Biochemist: The target is ribonuclease H from the fungus Tieghemiomyces parasiticus, possibly one domain of it, and the binder is a nanobody.
Target sequence: MGNTKGYYRPRALTSAPKTLQVVYTDGMALRNGQADASGGVGVYFGPGDSRNISEPLKGARQTNQRAGLEAIKRAVESTPRNVPLRVRTDSSYAVGGLSDWGDRWESNGWTNSRGQPVANKDLFKEIGGLVKERTAPTTFEHVYAHRGSYGNQQAGNLARRGA
Starting nanobody sequence: QVQLVETGGGLVQAGGSLRLSCAASGSISSNQLMGWFRQAPGKEREFVATIQISSGRTYYADSVKGRFTISRDNGKNMVYLQMHSLKPEDTAIYYCAAFAVVVTSSGGPEDYWGQGTQVTVSS

Here is the predicted structure of the unmutated complex.
């Protein structure tokens, strides 16, 4: 083998490959917890991406929690089914619920630790159904807002504009 | 901390078969997907196949479905890619990877990649 030519080895990659779609999501509600709360949904695929979403949260229940879950749902819907997906969110509620979905809720009939129906069960079921229809894997990652990447900041801006 | 080591690559004639193995050292969470990506010269790395460690649920790229089979041996921390009906366009470096399905906090599992193993399919 030659010098450097005979020593060909690709460098270890420190980031996800380009065929893994990373999508940032955020949801917020102005006046969260009040009767006049107004939710917004933000989904950020990248600069100028036509799939970016900034929309009001639909429906009667206008909460931060529902806005965050709706943003995740829209990210899954907007990603081709055959492309591996990583959904990033700063919602610990959403990630915790998606973890519980994967571990227990389907097997226990969607019941929380107090024996009551899981809050926002409808949205968790919709997300789960969408994930199951995909032919490539879907993963979810909590990111911290205050340490946030540019992508998380952009998803937050989109959610705010939608609210 | 997880290290992934691929074995089983090599030279094979078109129509032939190979079996790749990926050994994981360290703790593998049941909350992980493991699998394979590949990169041909001058092309971007692409998804091949993954398996969810806890459930055994499998995923395949359209280009390999029906020809490749991913499987696991959780007791040995091994993931396998059985490749049949190989074509010259399957020629690539094959990388083992591990991804957390859900990362709930700082300090959870990170994405891990192996060094790669060469598969060459001659016409």
């Amino acid at each position: 083998m030659g010098n450097t030519k005979g020593y060909y080895r690709p460098r270890a990659l420190t980031s996800a490959p380009k065929t893994l779609q990373v999508v940032y999501t955020d949801g917020m509600a102005l006046r969260n917890g009040q009767a006049d709360a107004s939710g917004g949904v933000g989904v950020y695929f990248g600069p100028g991406d036509s799939r970016n979403i900034s929309e009001p949260l639909k429906g009667a229940r206008q909460t931060n929690q529902r806005a965050g879950l709706e943003a995740i749902k829209r990210a899954v819907e907007s990603t081709p089914r055959n492309v591996p997906l990583r959904v990033r969110t700063d919602s610990s509620y959403a990630v915790g619920g998606l973890s519980d979905w994967g571990d227990r809720w389907e097997s226990n009939g969607w019941t929380n630790s107090r024996g009551q129906p899981v809050a926002n069960k409808d949205l968790f079921k919709e997300i789960g159904g969408l994930v199951k229809e995909r032919t490539a894997p879907t993963t979810f990652e909590h990111v911290y807002a205050h340490r946030g990447s540019y992508g998380n900041q952009q998803a937050g801006n989109l959610a705010r504009r939608g609210a | 901390q997880v290290q992934l080591v691929e074995t089983g690559g090599g030279l094979v004639q078109a129509g032939g078969s190979l079996r790749l193995s990926c050994a994981a050292s360290g703790s593998i969470s049941s909350n992980q997907l493991m699998g394979w990506f590949r990169q041909a010269p001058g092309k971007e790395r692409e998804f091949v196949a993954t398996i969810q460690i806890s459930s055994g649920r499998t995923y395949y790229a359209d280009s390999v479905k029906g020809r490749f089979t991913i499987s696991r041996d959780n007791g040995k921390n091994m993931v396998y890619l059985q490749m049949h009906s190989l074509k010259p366009e399957d020629t690539a470096i094959y990388y083992c990877a591990a991804f957390a399905v859900v990362v709930t906090s700082s300090g959870g599992p990170e994405d891990y990649w192996g060094q790669g193993t060469q598969v060459t399919v001659s016409s």
Where does the nanobody sit?

Structural biologist: On a face built from a target strand, Thr138 to His142, with neighbouring Arg86, the helix carrying Ser99 and Asp103, and the loop from Arg134 to Pro137. In the starting model, the binder's CDR3 runs along the strand: Val101 and Val103 pair backbone to backbone with it, and Asp111 forms a salt bridge with target Arg86. CDR2 covers the loop, with binder Tyr59 against Thr135, Ala136 and Pro137. Numbers simply count along each chain, not by an antibody scheme. Every structure and every verdict on binding here is computed; none comes from an experiment.

Biochemist: Suppose Ser54 to Arg, in CDR2, and Phe99 to Leu, in CDR3, were introduced together. What would happen to binding?

Structural biologist: It would likely improve, so this becomes the working design. Ser54 has no steady contact with the target, whereas Arg54 lies against target Asp103 and forms a salt bridge with it. Residue 99 only grazes the target either way, near Arg86 and, as Leu, Leu20 too. The new charge pair is a plausible reason for the gain, but the binder also shifts and the two mutations are not separated.

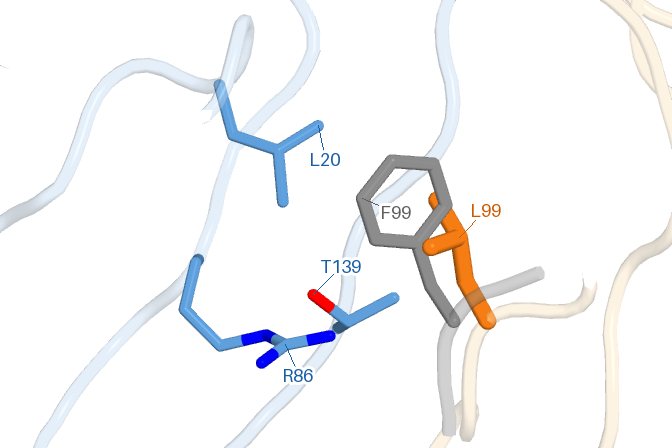
Close-up of Phe99 to Leu, with the old side chain in gray, the new one in orange, and target residues Leu20, Arg86 and Thr139 in blue. Dashes in these pictures mark polar contacts in a single prediction; the discussion ignores those that don't recur across predictions.

Biochemist: Should Thr50 to Val, in CDR2, with Val101 to Ser, in CDR3, be considered a gain-of-binding variant?

Structural biologist: No, predicted binding is about neutral, and the working design stays as it is. Val50 rests more firmly on target Pro137 than Thr50 does. Ser101 keeps the backbone pairing with target Phe140. That pairing doesn't depend on a particular side chain, which may be why the swap is tolerated.

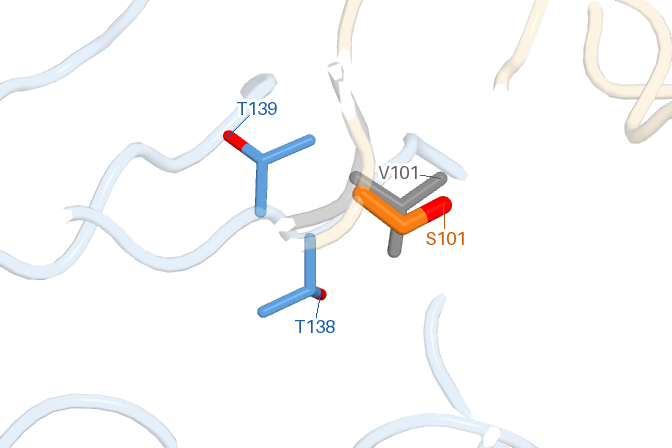
Close-up of Val101 to Ser beside target residues Thr138 and Thr139.

Biochemist: What is the binding consequence of Arg54 to Ser in CDR2 plus Val103 to Tyr in CDR3?

Structural biologist: Decline, and a large one by prediction; the working design is kept. Ser54 gives up the salt bridge to target Asp103. Tyr103 keeps the backbone pairing with Phe140 and His142 and adds contacts to Arg86, yet binder Ala100 loses its backbone hydrogen bond to that same arginine. Losing the charge pair probably hurts, though the bulky Tyr103 may share the blame.

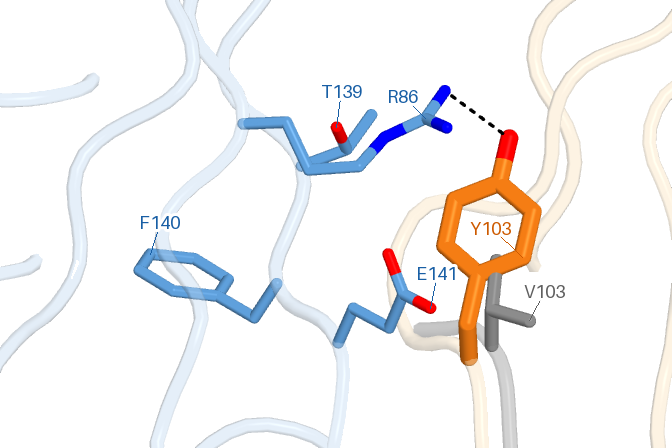
Close-up of Val103 to Tyr, the old binder laid onto the new pose, with target residues Arg86, Thr139, Phe140 and Glu141.

Biochemist: If I introduce Leu99 to Phe and Ala100 to Gly, neighbours in CDR3, does binding go down?

Structural biologist: Yes, it is predicted to drop sharply, so neither mutation is carried forward. In the working design, Leu99 lightly touches target Leu20 and Arg86, and Ala100 makes a backbone hydrogen bond to Arg86. For the variant, the modelling settles on no reliable placement, so there are no new contacts to interpret. Glycine's extra flexibility could loosen the loop, but that is only a possibility.

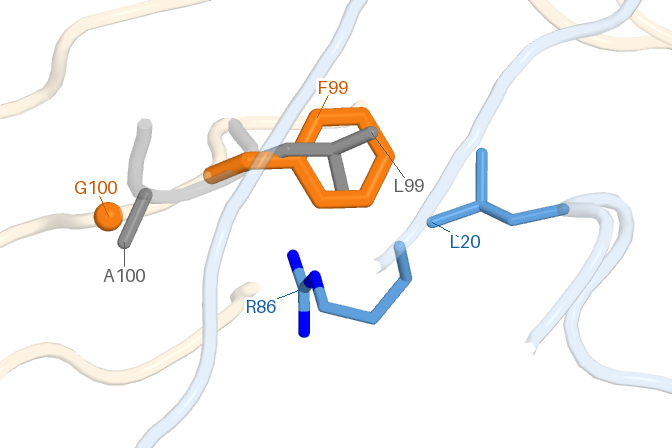
Close-up of Leu99 to Phe and Ala100 to Gly, the variant laid onto the earlier design's pose, with target residues Leu20 and Arg86.

Biochemist: Does the pair Leu99 to Ile and Ala100 to Arg, at those same CDR3 positions, sacrifice binding strength?

Structural biologist: Yes, some strength is predicted to be sacrificed, and the working design stands. Ile99 still makes only slight contact, now with target Arg86 and Thr139. Arg100 grazes the same two residues but loses the backbone hydrogen bond to Arg86 that Ala100 makes. Placing a positive side chain beside a positive target residue is a likely handicap.

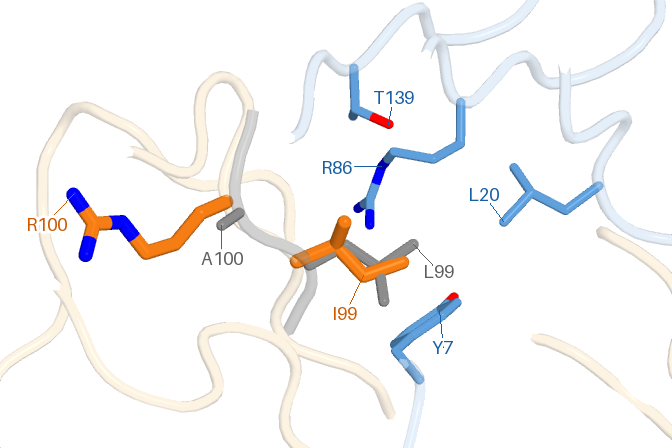
Close-up of Ala100 to Arg and Leu99 to Ile, with target residues Tyr7, Leu20, Arg86 and Thr139.

Biochemist: Suppose Tyr59 to His, in CDR2, and Gly108 to Asn, in CDR3, were introduced. What would happen to binding?

Structural biologist: It would likely improve, and this becomes the new working design. His59 still covers target Thr135, Ala136 and Pro137, and its side chain adds a hydrogen bond to the backbone of Arg134. Elsewhere, Thr50 now rests on Pro137 and Ser105 gains a backbone hydrogen bond to Tyr144, while Arg57 loses its bond to the Arg134 backbone. Residue 108 has no steady contact before or after, so His59, which is both flat and polar, is the likelier contributor, though not a proven one.

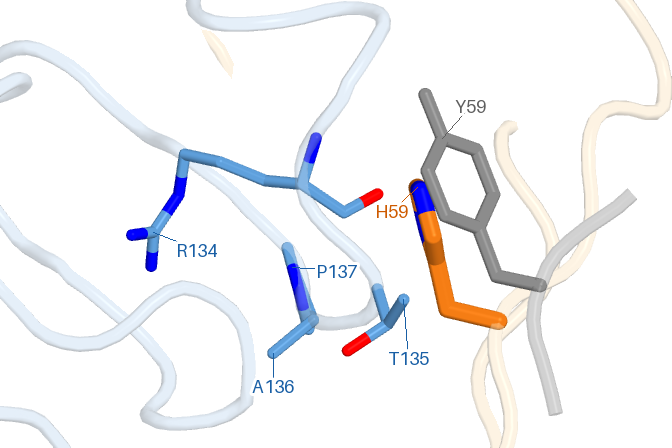
Close-up of Tyr59 to His against target residues Arg134, Thr135, Ala136 and Pro137.

Biochemist: Should Arg57 to Lys, in CDR2, with Ser105 to Asn, in CDR3, be considered a gain-of-binding variant?

Structural biologist: No, it is predicted to lose binding, and the working design remains. Residue 57 changes little: Arg or Lys, it only grazes target Lys132. Ser105 lies against target His142 and has its backbone hydrogen bond to Tyr144; Asn105 merely brushes both. The larger side chain may fit less well there, although the pose also shifts.

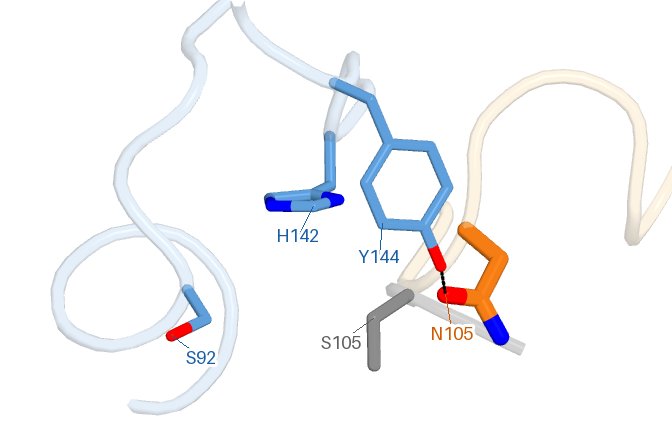
Close-up of Ser105 to Asn, with target residues Ser92, His142 and Tyr144.

Biochemist: One word again: what is the binding consequence of Ser105 to Tyr and Tyr112 to Ser, both in CDR3?

Structural biologist: Decline, predicted to be large, so the working design is unchanged. Tyr105 keeps only a light touch on target Tyr144, losing the contact with His142 and the backbone hydrogen bond. Residue 112 has no steady target contact either way. The binder also shifts, and His59 and Asp62 lose their hydrogen bonds to the Arg134 backbone and to Asn82. Tyrosine's bulk at 105 is a reasonable suspect.

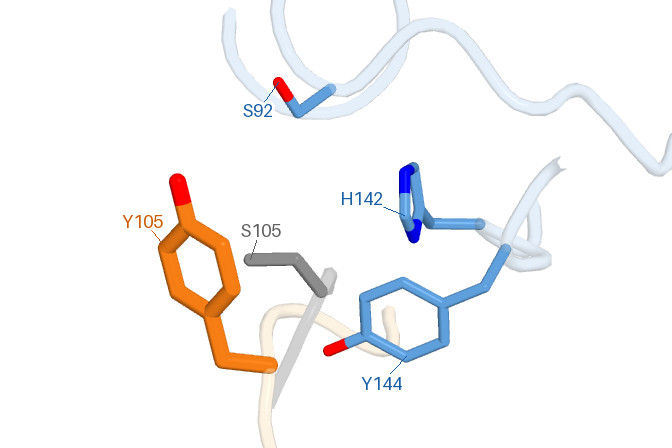
Close-up of Ser105 to Tyr, with target residues Ser92, His142 and Tyr144.

Biochemist: If I introduce Asp111 to Glu and Tyr112 to Leu, near the end of CDR3, does binding go down?

Structural biologist: Yes, a steep drop is predicted, and the working design holds. Asp111 forms the salt bridge with target Arg86. Glu111 carries the same charge but rests on Ala12 and Leu13 instead, and Leu112 finds Pro10. Ala100 also loses its backbone hydrogen bond to Arg86, and binder Glu110 ends up near target Glu141, a like charge. The new greasy contacts apparently don't repay the lost charge pair.

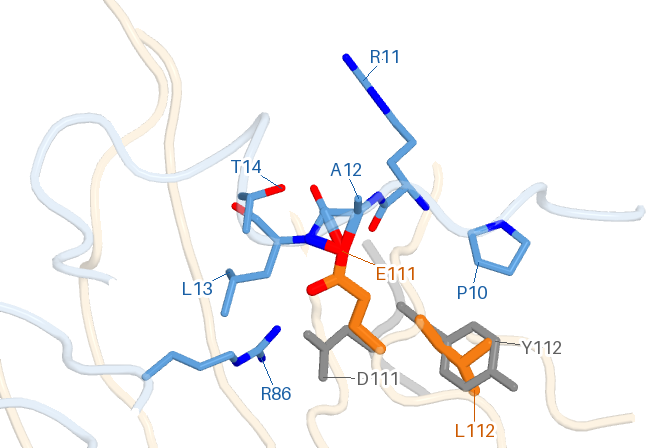
Close-up of Asp111 to Glu and Tyr112 to Leu, with target residues Pro10, Arg11, Ala12, Leu13, Thr14 and Arg86.

Biochemist: Does His59 to Val, in CDR2, together with Val103 to Arg, in CDR3, sacrifice binding strength?

Structural biologist: Yes, a great deal by prediction, so both mutations are dropped. Val59 still touches target Ala136 and Pro137 but cannot make the side-chain hydrogen bond to the Arg134 backbone. Arg103 has no steady contact at all, where Val103 pairs with Phe140 and His142 and lies against Glu141. Losing that strand pairing probably costs a lot, but the two changes can't be told apart.

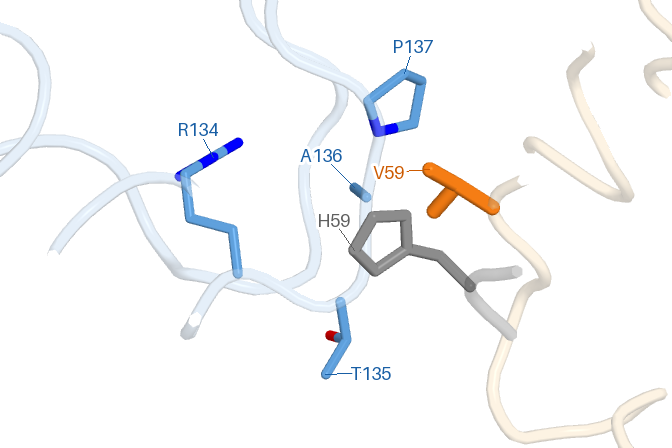
Close-up of His59 to Val, with target residues Arg134, Thr135, Ala136 and Pro137.

Biochemist: Suppose Val101 to Arg and Tyr112 to Arg, both in CDR3, were introduced. What would happen to binding?

Structural biologist: It would probably weaken severely, leaving the working design in place. Val101 pairs through its backbone with target Phe140, while Tyr112 has no steady target contact. With both arginines, no trustworthy pose emerges, so the contacts can't explain the result. Two added positive charges may not suit a surface that already presents Arg86, but that is a guess.

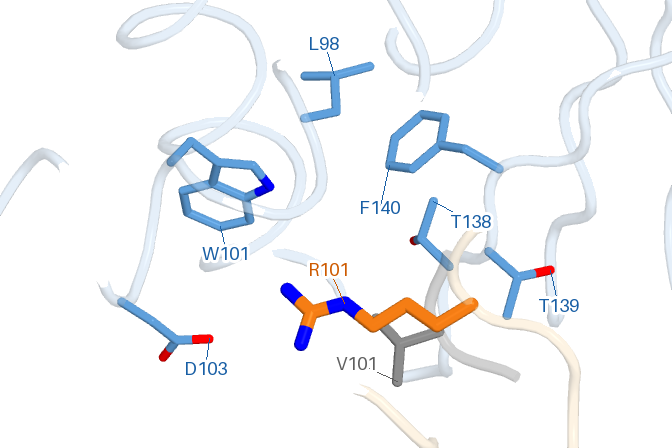
Close-up of Val101 to Arg, with target residues Leu98, Trp101, Asp103, Thr138, Thr139 and Phe140.

Biochemist: Should Val101 to His with Ser106 to Val, again in CDR3, be considered a gain-of-binding variant?

Structural biologist: No, it is predicted to lose binding heavily, and the working design stays. Locally little seems wrong: His101 keeps the backbone pairing with target Phe140 and gains contact with Thr139, and Val106 grazes Tyr144. The losses lie elsewhere, as the pose shifts: Arg54's salt bridge to Asp103, His59's bond to the Arg134 backbone and Asp62's bond to Asn82. The larger His101 may push the binder out of place.

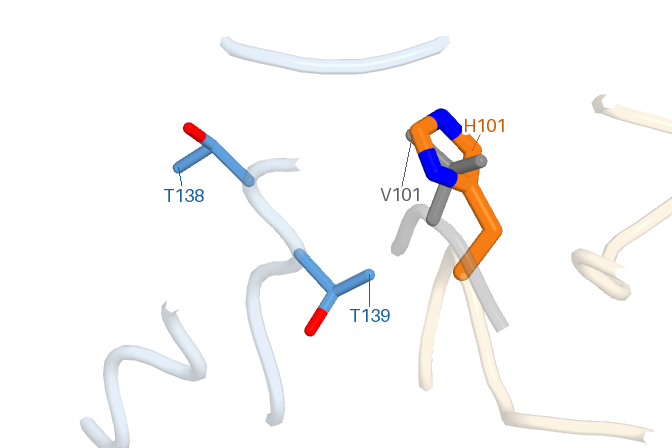
Close-up of Val101 to His, with target residues Thr138 and Thr139.

Biochemist: What is the binding consequence of Thr50 to Leu in CDR2 and Leu99 to Asn in CDR3?

Structural biologist: Decline, a large one by prediction, so the working design is retained. Thr50 rests on target Pro137, and Leu99 only brushes Arg86. The variant has no dependable modelled pose, so its contacts offer no explanation, and neither mutation can be singled out.

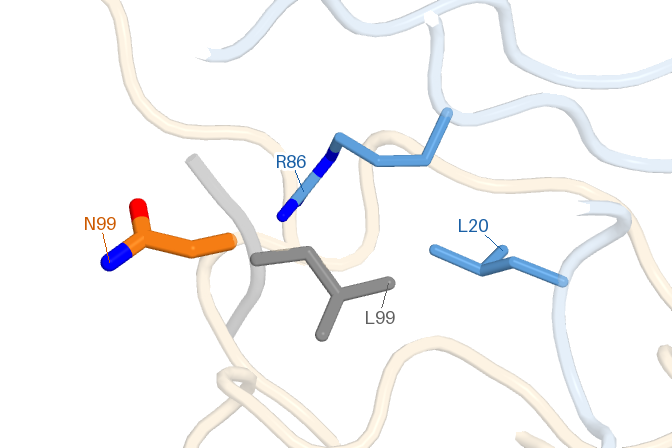
Close-up of Leu99 to Asn, the variant laid onto the earlier design's pose, with target residues Leu20 and Arg86.

Biochemist: If I introduce Ala100 to His and Glu110 to Ile, both in CDR3, does binding go down?

Structural biologist: Yes, far down by prediction, and the working design is kept. His100 loses the backbone hydrogen bond to target Arg86 and only grazes Arg86 and Thr139. Residue 110 has no steady contact before or after. Ser105 also loses its hold on His142 and Tyr144. A bulkier side chain at 100 probably disturbs how this stretch lies on the target.

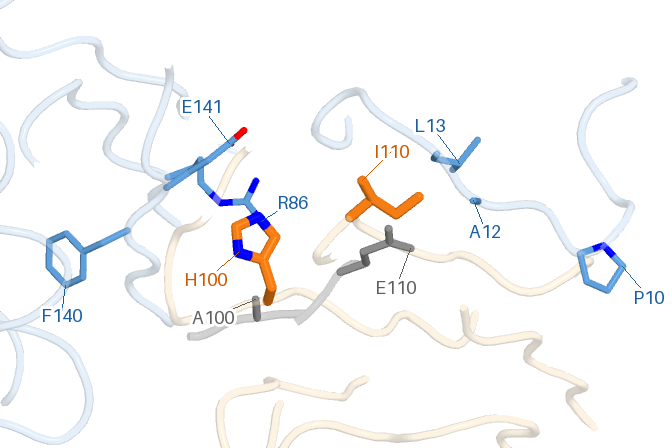
Close-up of Ala100 to His and Glu110 to Ile, with target residues Pro10, Ala12, Leu13, Arg86, Phe140 and Glu141.

Biochemist: Does Thr50 to Val, in CDR2, with Ala100 to Gln, in CDR3, sacrifice binding strength?

Structural biologist: Yes, much of it is predicted to go, and the working design stands. Val50 still rests on target Pro137, as Thr50 does. Gln100 merely grazes Arg86 and Thr139, without the backbone hydrogen bond to Arg86, and His59 loses its bond to the Arg134 backbone. Since Val50 was part of a neutral pair earlier, Gln100 is the stronger suspect, though that pair was judged in a different working design.

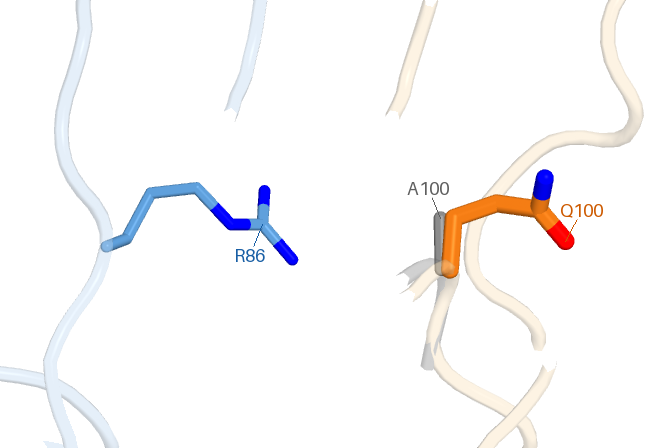
Close-up of Ala100 to Gln beside target residue Arg86.

Biochemist: Suppose Thr50 to Arg, in CDR2, and Val103 to Asn, in CDR3, were introduced. What would happen to binding?

Structural biologist: It would probably weaken drastically, so the working design is unchanged. The mutations replace Thr50, which rests on target Pro137, and Val103, which pairs with Phe140 and His142. No reliable pose is modelled for the variant, so the cause stays open. Exchanging small or greasy side chains for a charged and a polar one may simply suit this surface poorly.

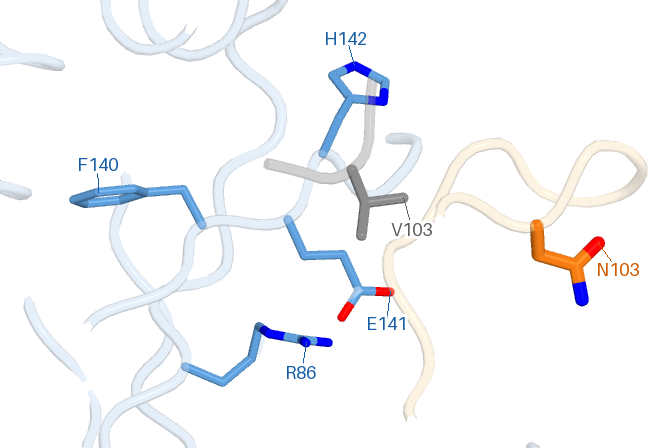
Close-up of Val103 to Asn, the variant laid onto the earlier design's pose, with target residues Arg86, Phe140, Glu141 and His142.

Biochemist: Which sequence is the overall best, then?

Structural biologist: The one carrying Arg54, Leu99, His59 and Asn108, predicted to bind far better than the start.
Final nanobody sequence: QVQLVETGGGLVQAGGSLRLSCAASGSISSNQLMGWFRQAPGKEREFVATIQIRSGRTHYADSVKGRFTISRDNGKNMVYLQMHSLKPEDTAIYYCAALAVVVTSSGNPEDYWGQGTQVTVSS

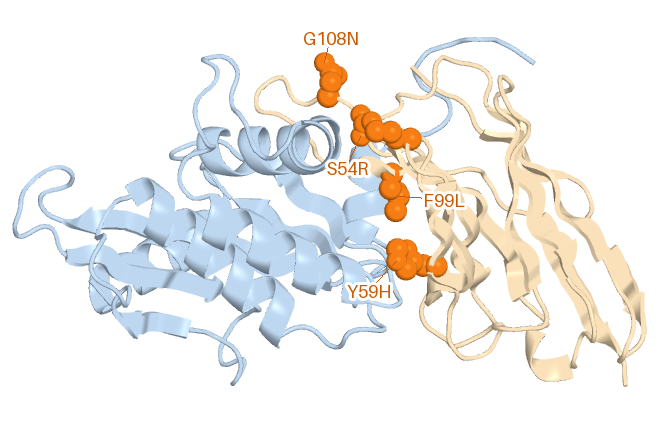
The whole final complex, with the target in pale blue, the binder in pale orange, and the side chains that differ from the start as orange spheres.

Biochemist: What does this target want from a binder?

Structural biologist: The predictions favor three things. First, a CDR3 that pairs with the target strand through the backbone at 101 and 103. Valine serves at both. Ser101 appeared in a neutral pair, but Arg or His at 101, and Tyr, Arg or Asn at 103, appeared only in pairs that fell sharply.

Second, well-placed charge: Asp111 for target Arg86, and Arg54 for Asp103. Glu111 kept the charge but lost the bridge, so reach matters as well as sign.

Third, a CDR2 that covers the loop. His59 combines contact along Thr135 to Pro137 with a hydrogen bond to the Arg134 backbone. Thr50 adds contact with Pro137, as do Leu33 and Phe47, which were never varied.

Biochemist: And what should I avoid?

Structural biologist: Bulk where CDR3 lies close. Keep Ala at 100: Gly, Arg, His and Gln all came in losing pairs, and the backbone bond to Arg86 vanished wherever a pose could be read. Keep Ser at 105, since both Asn and Tyr weakened its contacts with His142 and Tyr144. Position 99 is less clear, because its contacts are always slight; Leu is simply the best supported. Nearly all these mutations came in pairs, so single changes would be the natural next test, and only experiments can show whether any of these designs binds.